# Side-chain swaps in a minibinder for a sensory rhodopsin transducer

Our target is a sensory rhodopsin transducer from Clostridia, or possibly one domain of it. The site is a surface of strands, rich in hydrophobic side chains and bordered by loops that carry several charges.

Here is the target: MCEEKGKKNWVFCDGDLPPAGDKEPYGHEALMVVNLNDETADLSIDILFEDKEPVRNITQKLEGQRVICIRLDKPIGDQKYKIPPGQYALVLHSNVPVVAVFGRLDVRQPNLAYYSVQGYAY

And here is our starting minibinder, 68 residues long: SNLSYQQVIEMFERLELLLSALLFDEGYRVDAPIWRDENGDLRQRLTIVDVRDPNERVVEIIEIIHRN

Predicted starting complex, target first:
Amino acid sequence: MCEEKGKKNWVFCDGDLPPAGDKEPYGHEALMVVNLNDETADLSIDILFEDKEPVRNITQKLEGQRVICIRLDKPIGDQKYKIPPGQYALVLHSNVPVVAVFGRLDVRQPNLAYYSVQGYAY
Amino acid sequence: SNLSYQQVIEMFERLELLLSALLFDEGYRVDAPIWRDENGDLRQRLTIVDVRDPNERVVEIIEIIHRN
Repeated sequence: MCEEKGKKNWVFCDGDLPPAGDKEPYGHEALMVVNLNDETADLSIDILFEDKEPVRNITQKLEGQRVICIRLDKPIGDQKYKIPPGQYALVLHSNVPVVAVFGRLDVRQPNLAYYSVQGYAY
Repeated sequence: SNLSYQQVIEMFERLELLLSALLFDEGYRVDAPIWRDENGDLRQRLTIVDVRDPNERVVEIIEIIHRN
């Protein structure tokens, strides 16, 4: 009966927080996650850097049949960790399969620039 | 419209996520850039790509416009 939807592990390699700007829409990055299974997902996020040790086990629960948008420009997870300026990679782990998308809105140009990636799931 | 640009971007982000989740296990990827056009309207282009095709063939393009 248990038909798994999604994957348990996701890698996003191109984090680099843009400036928020002075007025909306504010620049940001977001990790968006949906749990299409019935079990609660225990999410764990690792942040990897070019030049220092990773930060690991930033936790977040996501109930079955729910979505969450995790703003990466704000404190994240139960630990309220704030990602510092600069490049980072994000690894998402979950005990049940999920689907994740990573997006960035950069407002330094007049036509705005939003893009998203599905990442690498395994 | 009474929605701010921020609210519309959040709705477009949610749409991309949900469509991606519905299609992920079927072997599709959704690319969904958002931009503001010269008239100030927000646009999203949803491109559905068959990732099991070695050429990653585009199978559908949907464009959504929110008039400001």

Nothing here was measured at the bench: structures and outcomes alike are computed.

The binder lays its first helix across the site, from Y5 beside target P25 to F24 beside target W10. Its first strand pairs with the target backbone at Y114. We compare each step with the current lead, the best design so far, and a swap always names a binder position.

## E10D

We begin with E10D, which scores level with the starting design. On the helix, E10 only grazes target R71, and the shorter aspartate has no lasting contact. There seems to be little to lose here, and we keep E10.

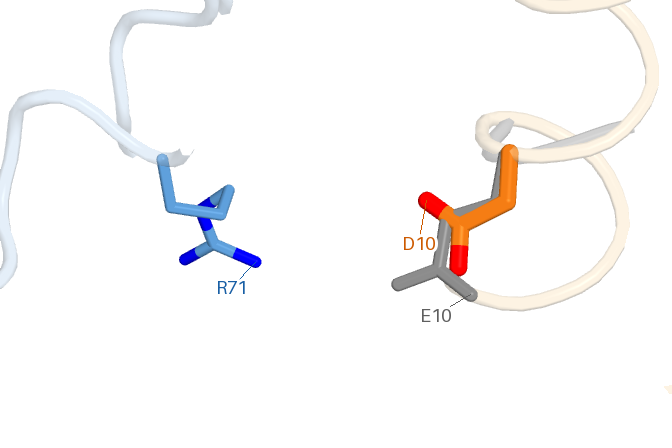
E10D near target R71, with the old side chain in gray, the new one in orange and the target in blue. The close-ups each come from a single predicted structure, whose polar contacts are dashed; a bond that most other predictions lack is treated as absent in the text.

## L17A

L17A scores above the current lead and takes its place. The leucine, in mid-helix, lies against target M32, V33, V34, V67 and V101, while alanine reaches only M32. But look next door: binder L18 now settles onto target V34 and V67, although binder F24 loses target Q118 and A121. A small residue here probably lets the helix seat differently.

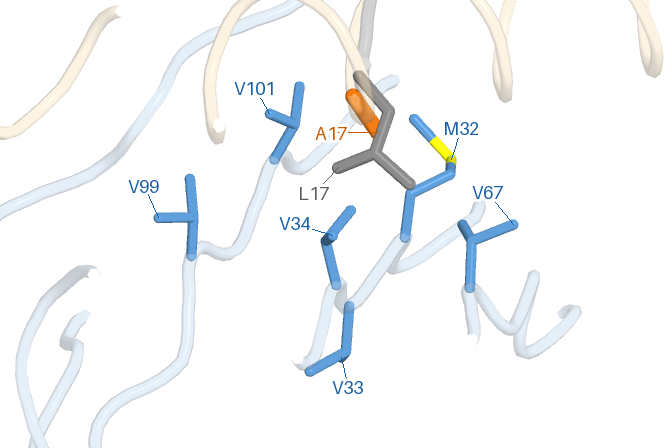
L17A among target M32, V34, V67 and V101.

## F24Y

F24Y is predicted to be harmless, with no real gain. Late in the helix, either ring rests on target G6, K7, W10 and V99, and tyrosine also reaches Q118. The hydroxyl appears to be tolerated, but F24 stays.

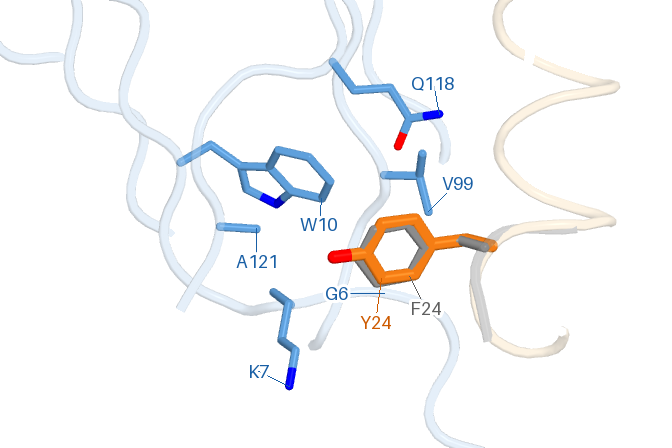
F24Y with target G6, K7, W10, V99 and Q118.

## A21V+L22V+R36Q

With A21V+L22V+R36Q, the design scores far below the current lead. Before the swaps, A21 sits on target V34, L36 and V99, L22 brushes L36, and the strand residue R36 hydrogen-bonds to the target backbone at P110 and N111. The variant cannot be placed reliably, so we have no new contacts to read. Valine's poor fit in helices may contribute, but no swap is isolated.

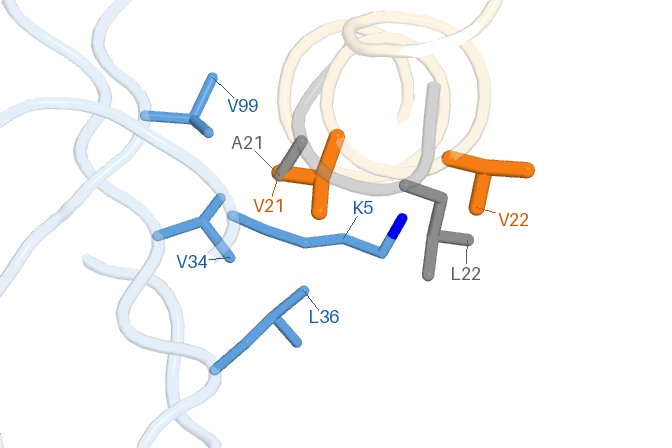
A21V+L22V near target K5, V34, L36 and V99.

## Y5E+P33Q

Y5E+P33Q is superior by the score, and we carry both swaps forward. Glutamate keeps tyrosine's contact with target P25. In the strand, proline skims target Y114, and glutamine skims Y114 and Y115.

The gains lie elsewhere: binder A32 pairs its backbone with target S116, while binder F12 and E16 engage target Y114. Proline lacks a backbone NH and restricts a strand's shape, so removing it may improve pairing, though we cannot divide the credit here.

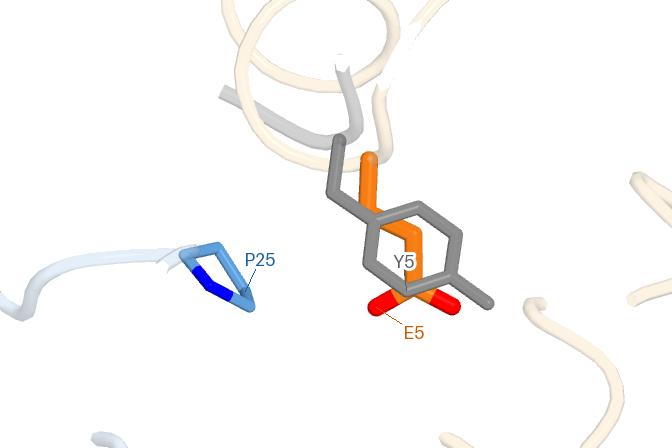
Y5E beside target P25.

## Q6E+I9V+E16H

Q6E+I9V+E16H is predicted to be helpful and becomes the current lead. Like glutamine, E6 hydrogen-bonds to the backbone of target Y26. It adds a salt bridge to target R71 and a backbone hydrogen bond to target E24, despite sharing E24's charge, while binder E10 loses a salt bridge to R71.

V9 keeps target P25 and L105 and adds Y114. H16 stays on target V101 but gives up glutamate's hydrogen bonds to Y114 and S116. The gain belongs to these helix swaps as a group.

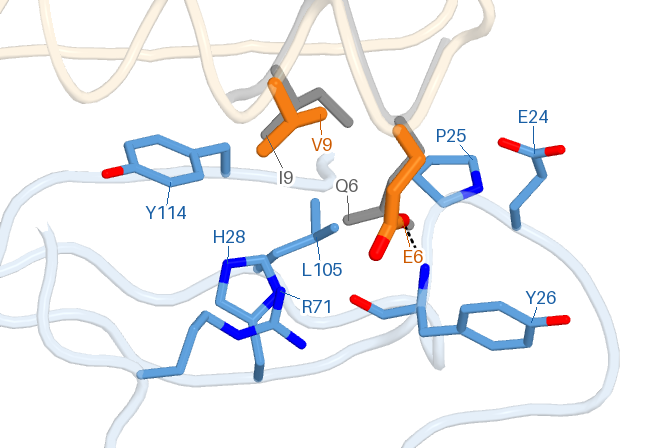
Q6E+I9V with target E24, P25, Y26, R71, L105 and Y114.

## A21Y

A21Y is inferior by the score. Tyrosine retains alanine's contacts with target V34, L36 and V99 and extends to K5, while binder E13 and R14 gain hydrogen bonds. So the contacts do not explain the drop. Perhaps a bulky ring is awkward where the helix runs close to the target.

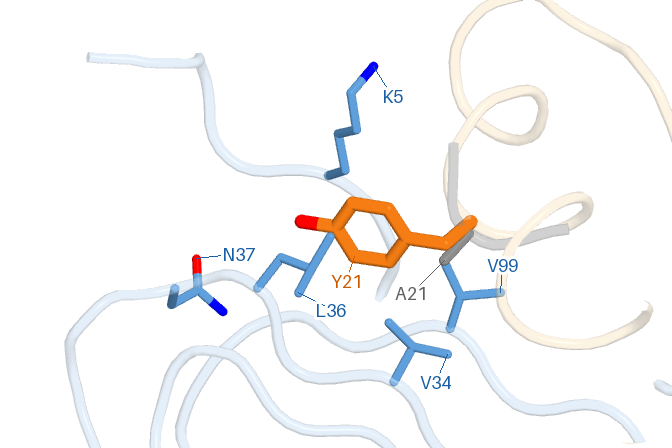
A21Y against target K5, V34, L36 and V99.

## H16R+F24I

H16R+F24I is predicted to be very harmful. In the current lead, H16 covers target V101, and F24 lies against target G6, K7, W10 and V99. The variant brings in a long cation and removes a flat ring, but with no trustworthy placement we cannot say which matters more.

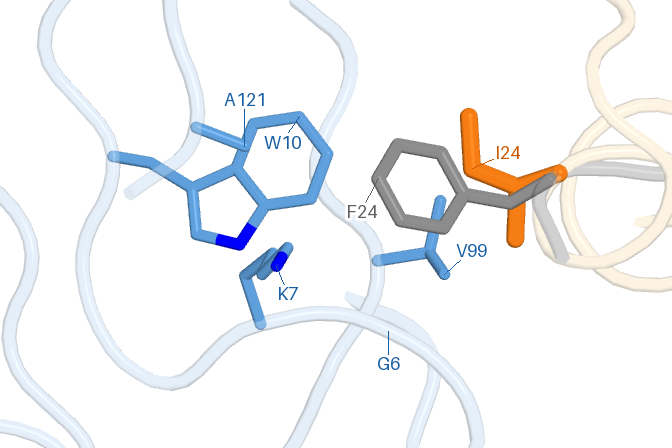
F24I, overlaid on the earlier design's pose, near target G6, K7, W10 and V99.

## S4A+E13I+L18Q

Next, S4A+E13I+L18Q scores below the current lead. Loop position 4 hardly meets target E24 either way. I13 keeps target M32 and Y114 but cannot make glutamate's hydrogen bond to H28. Polar Q18 gives up leucine's packing on target V34 and only grazes V67. Binder E6 also loses its salt bridge, so several losses could contribute.

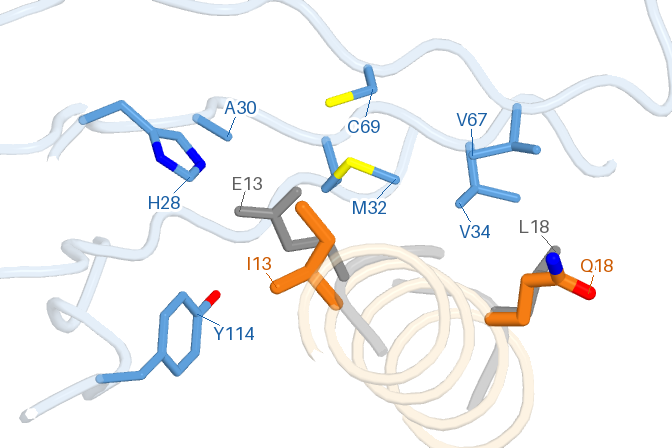
E13I+L18Q with target H28, M32, V34, V67 and Y114.

## E13M

On its own, E13M is predicted to be harmful. Methionine lies against target M32 and Y114 as glutamate does, but the hydrogen bond to target H28 disappears, and binder V9 slips off Y114. This single swap suggests that position 13 needs a polar tip as well as packing.

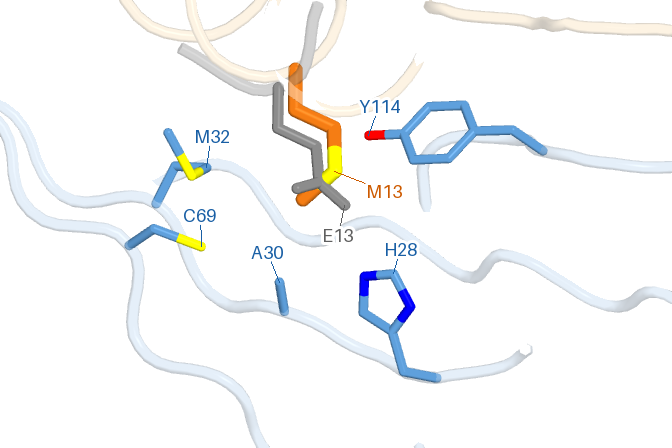
E13M beside target H28, M32 and Y114.

## V9L+D25G+I34V

V9L+D25G+I34V is far inferior by the score. The longer L9 meets target H28 in place of P25, L105 and Y114. Glycine drops D25's hydrogen bond to the backbone of target G6 and may loosen the helix. V34 preserves isoleucine's pairing and packing with target Y114, yet binder A32 loses its pairing with target S116. Both helix and strand look disturbed, and we cannot blame one swap.

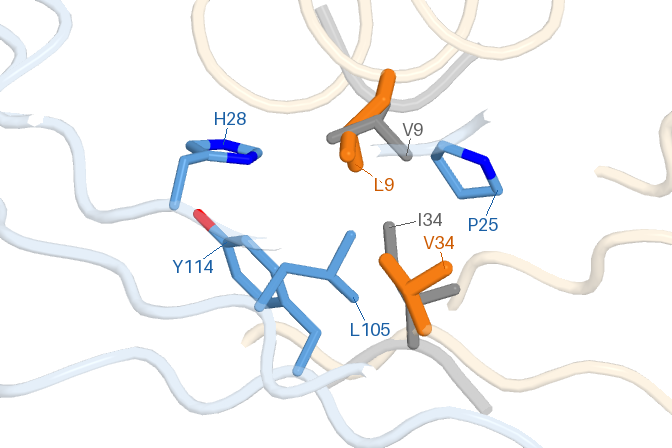
V9L+I34V with target P25, H28, L105 and Y114.

## E6D+Q33V+V49Y

E6D+Q33V+V49Y scores about even with the current lead, which stays. The shorter D6 holds on to target E24 and Y26 but loses the salt bridge to R71. Position 33 still just brushes target Y114, and position 49, on the second strand, has no stable contact before or after. That salt bridge appears dispensable, at least in this combination.

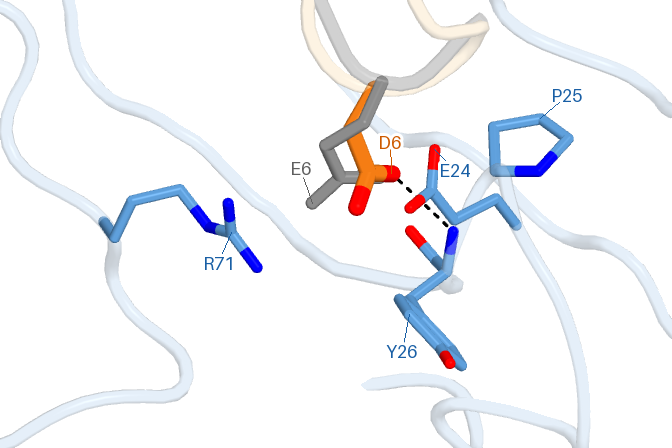
E6D near target E24, P25, Y26 and R71.

## E6S+E13I+A21I

The combination E6S+E13I+A21I scores far below the current lead. It replaces the glutamates that reach target R71 and H28, and puts a branched side chain where alanine meets target V34, L36 and V99. The new complex is too uncertain to interpret, though the result agrees with the single swaps at 13 and 21.

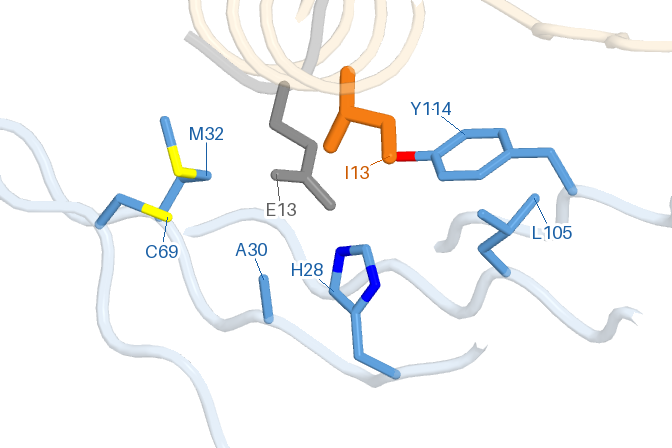
E13I near target H28, M32 and Y114.

## A17W

A17W is predicted to be strongly harmful. Where alanine touches only target M32, tryptophan also covers V34 and V67. Binder L18 loses those same valines, and binder E6 loses its salt bridge. Remember that L18 also lacks this packing when position 17 is leucine. Both cases suggest that bulk at 17 keeps its neighbor off the target.

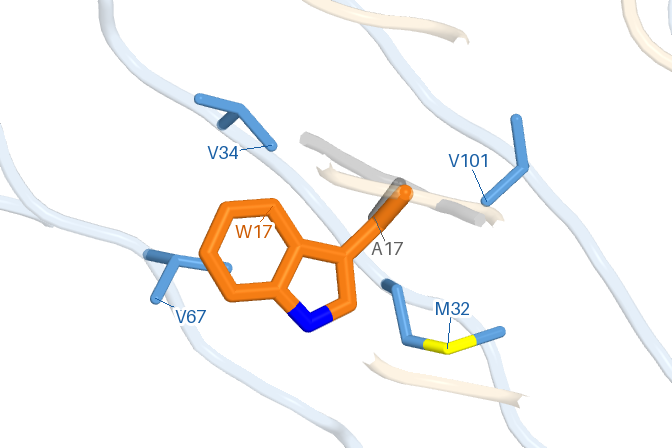
A17W among target M32, V34, V67 and V101.

## S4R+D25R

S4R+D25R is predicted to be harmless, and the current lead is unchanged. R4 turns a glancing contact with target E24 into a salt bridge. Binder E6 loses both its backbone hydrogen bond to E24 and its close approach to that like charge. R25 trades the hydrogen bond to target G6 for packing on target E4. These exchanges may simply cancel.

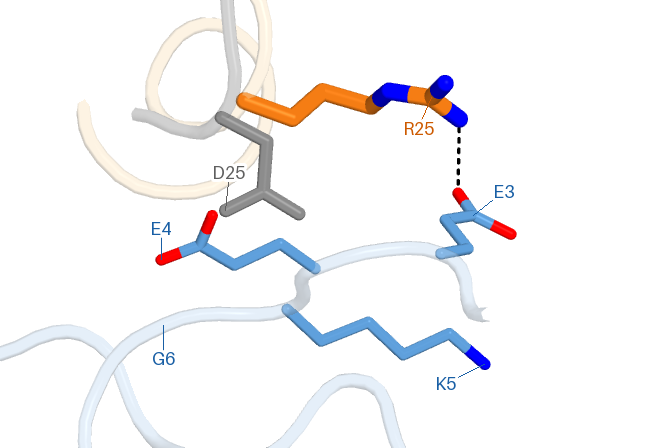
D25R beside target E3, E4, K5 and G6.

## E5D+F24I+R67P

By the score, E5D+F24I+R67P is inferior. D5 still rests on target P25, and loop position 67 makes no lasting contact in either form. I24 keeps target W10 and V99 but loses G6 and K7, and binder D25 lets go of G6. This points toward a need for the ring's reach at 24, although that swap is not isolated.

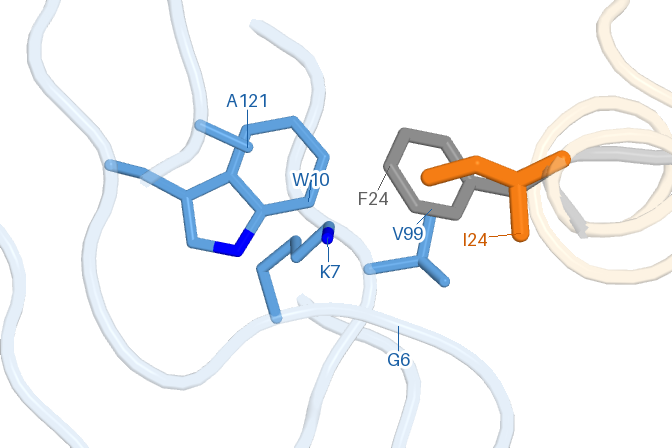
F24I with target G6, K7, W10 and V99.

## E5R+R29F

E5R+R29F scores below the current lead. Position 5 reverses its charge but stays on target P25. In the strand, phenylalanine only skims target Q118, where arginine lies against it, and binder D31 gains a hydrogen bond to target S116. The charge reversal or the poorer contact with a polar neighbor could be responsible.

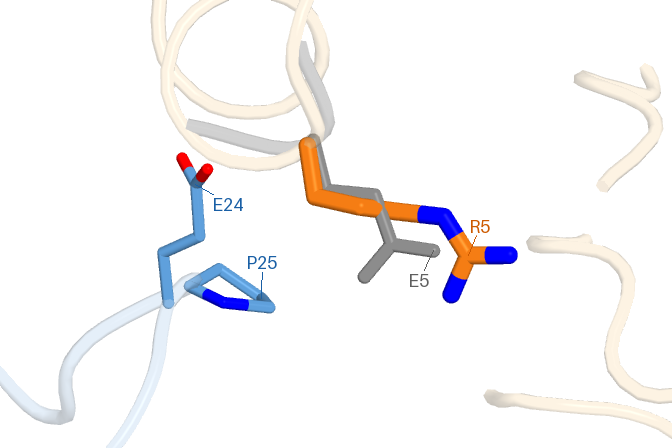
E5R beside target E24 and P25.

## E5Y+H16E+D25E

Taken together, E5Y+H16E+D25E is predicted to be harmful. Y5 adds target E24 to its contact with P25, and E16 regains hydrogen bonds to target Y114 and S116. But E25 loses the bond to target G6 and only grazes K7. Binder V9 and F12 come off target Y114, and binder A32 unpairs from target S116. The added hydrogen bonds apparently do not make up for those losses.

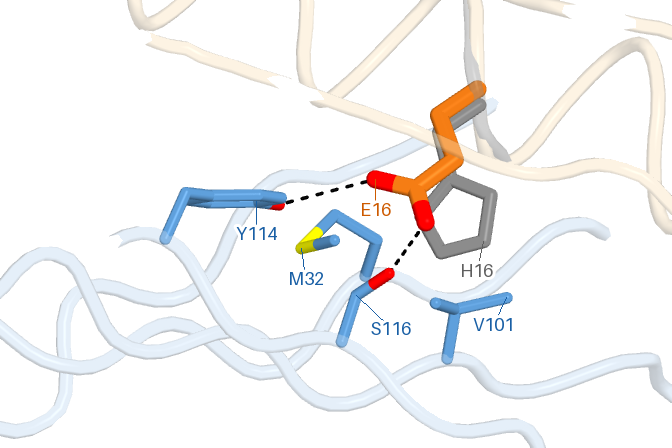
H16E with target M32, V101, Y114 and S116.

## Y5E+Q6E+I9V+E16H+L17A+P33Q

The best design overall carries Y5E+Q6E+I9V+E16H+L17A+P33Q. It scores far above the start, and its interface is predicted with confidence.

Here is its sequence: SNLSEEQVVEMFERLHALLSALLFDEGYRVDAQIWRDENGDLRQRLTIVDVRDPNERVVEIIEIIHRN

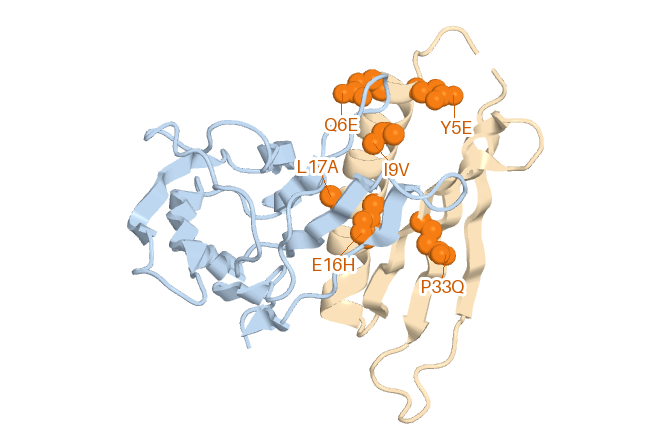
The whole final complex, with the target in pale blue, the binder in pale orange and side chains that differ from the start as orange spheres.

So what does this target want? The predictions favor a helix with small residues, here alanines, at 17 and 21, facing target M32, V34, L36 and V99. Beside them, they favor a hydrophobic L18 on target V34 and V67, and an aromatic ring, phenylalanine or tyrosine, at 24 against target W10 and the nearby loop. Position 13 does best as a glutamate that can hydrogen-bond to target H28.

From grouped swaps, and so less firmly, they favor acidic residues at binder 5 and 6, a compact valine at 9 and histidine at 16. The favored pose has binder V9 and F12 on target Y114, and a proline-free strand pairing binder A32 and I34 with target S116 and Y114. The predictions argue against bulk at 17 or 21, a purely hydrophobic residue at 13, and combinations that remove the ring at 24 or undo the strand pairing.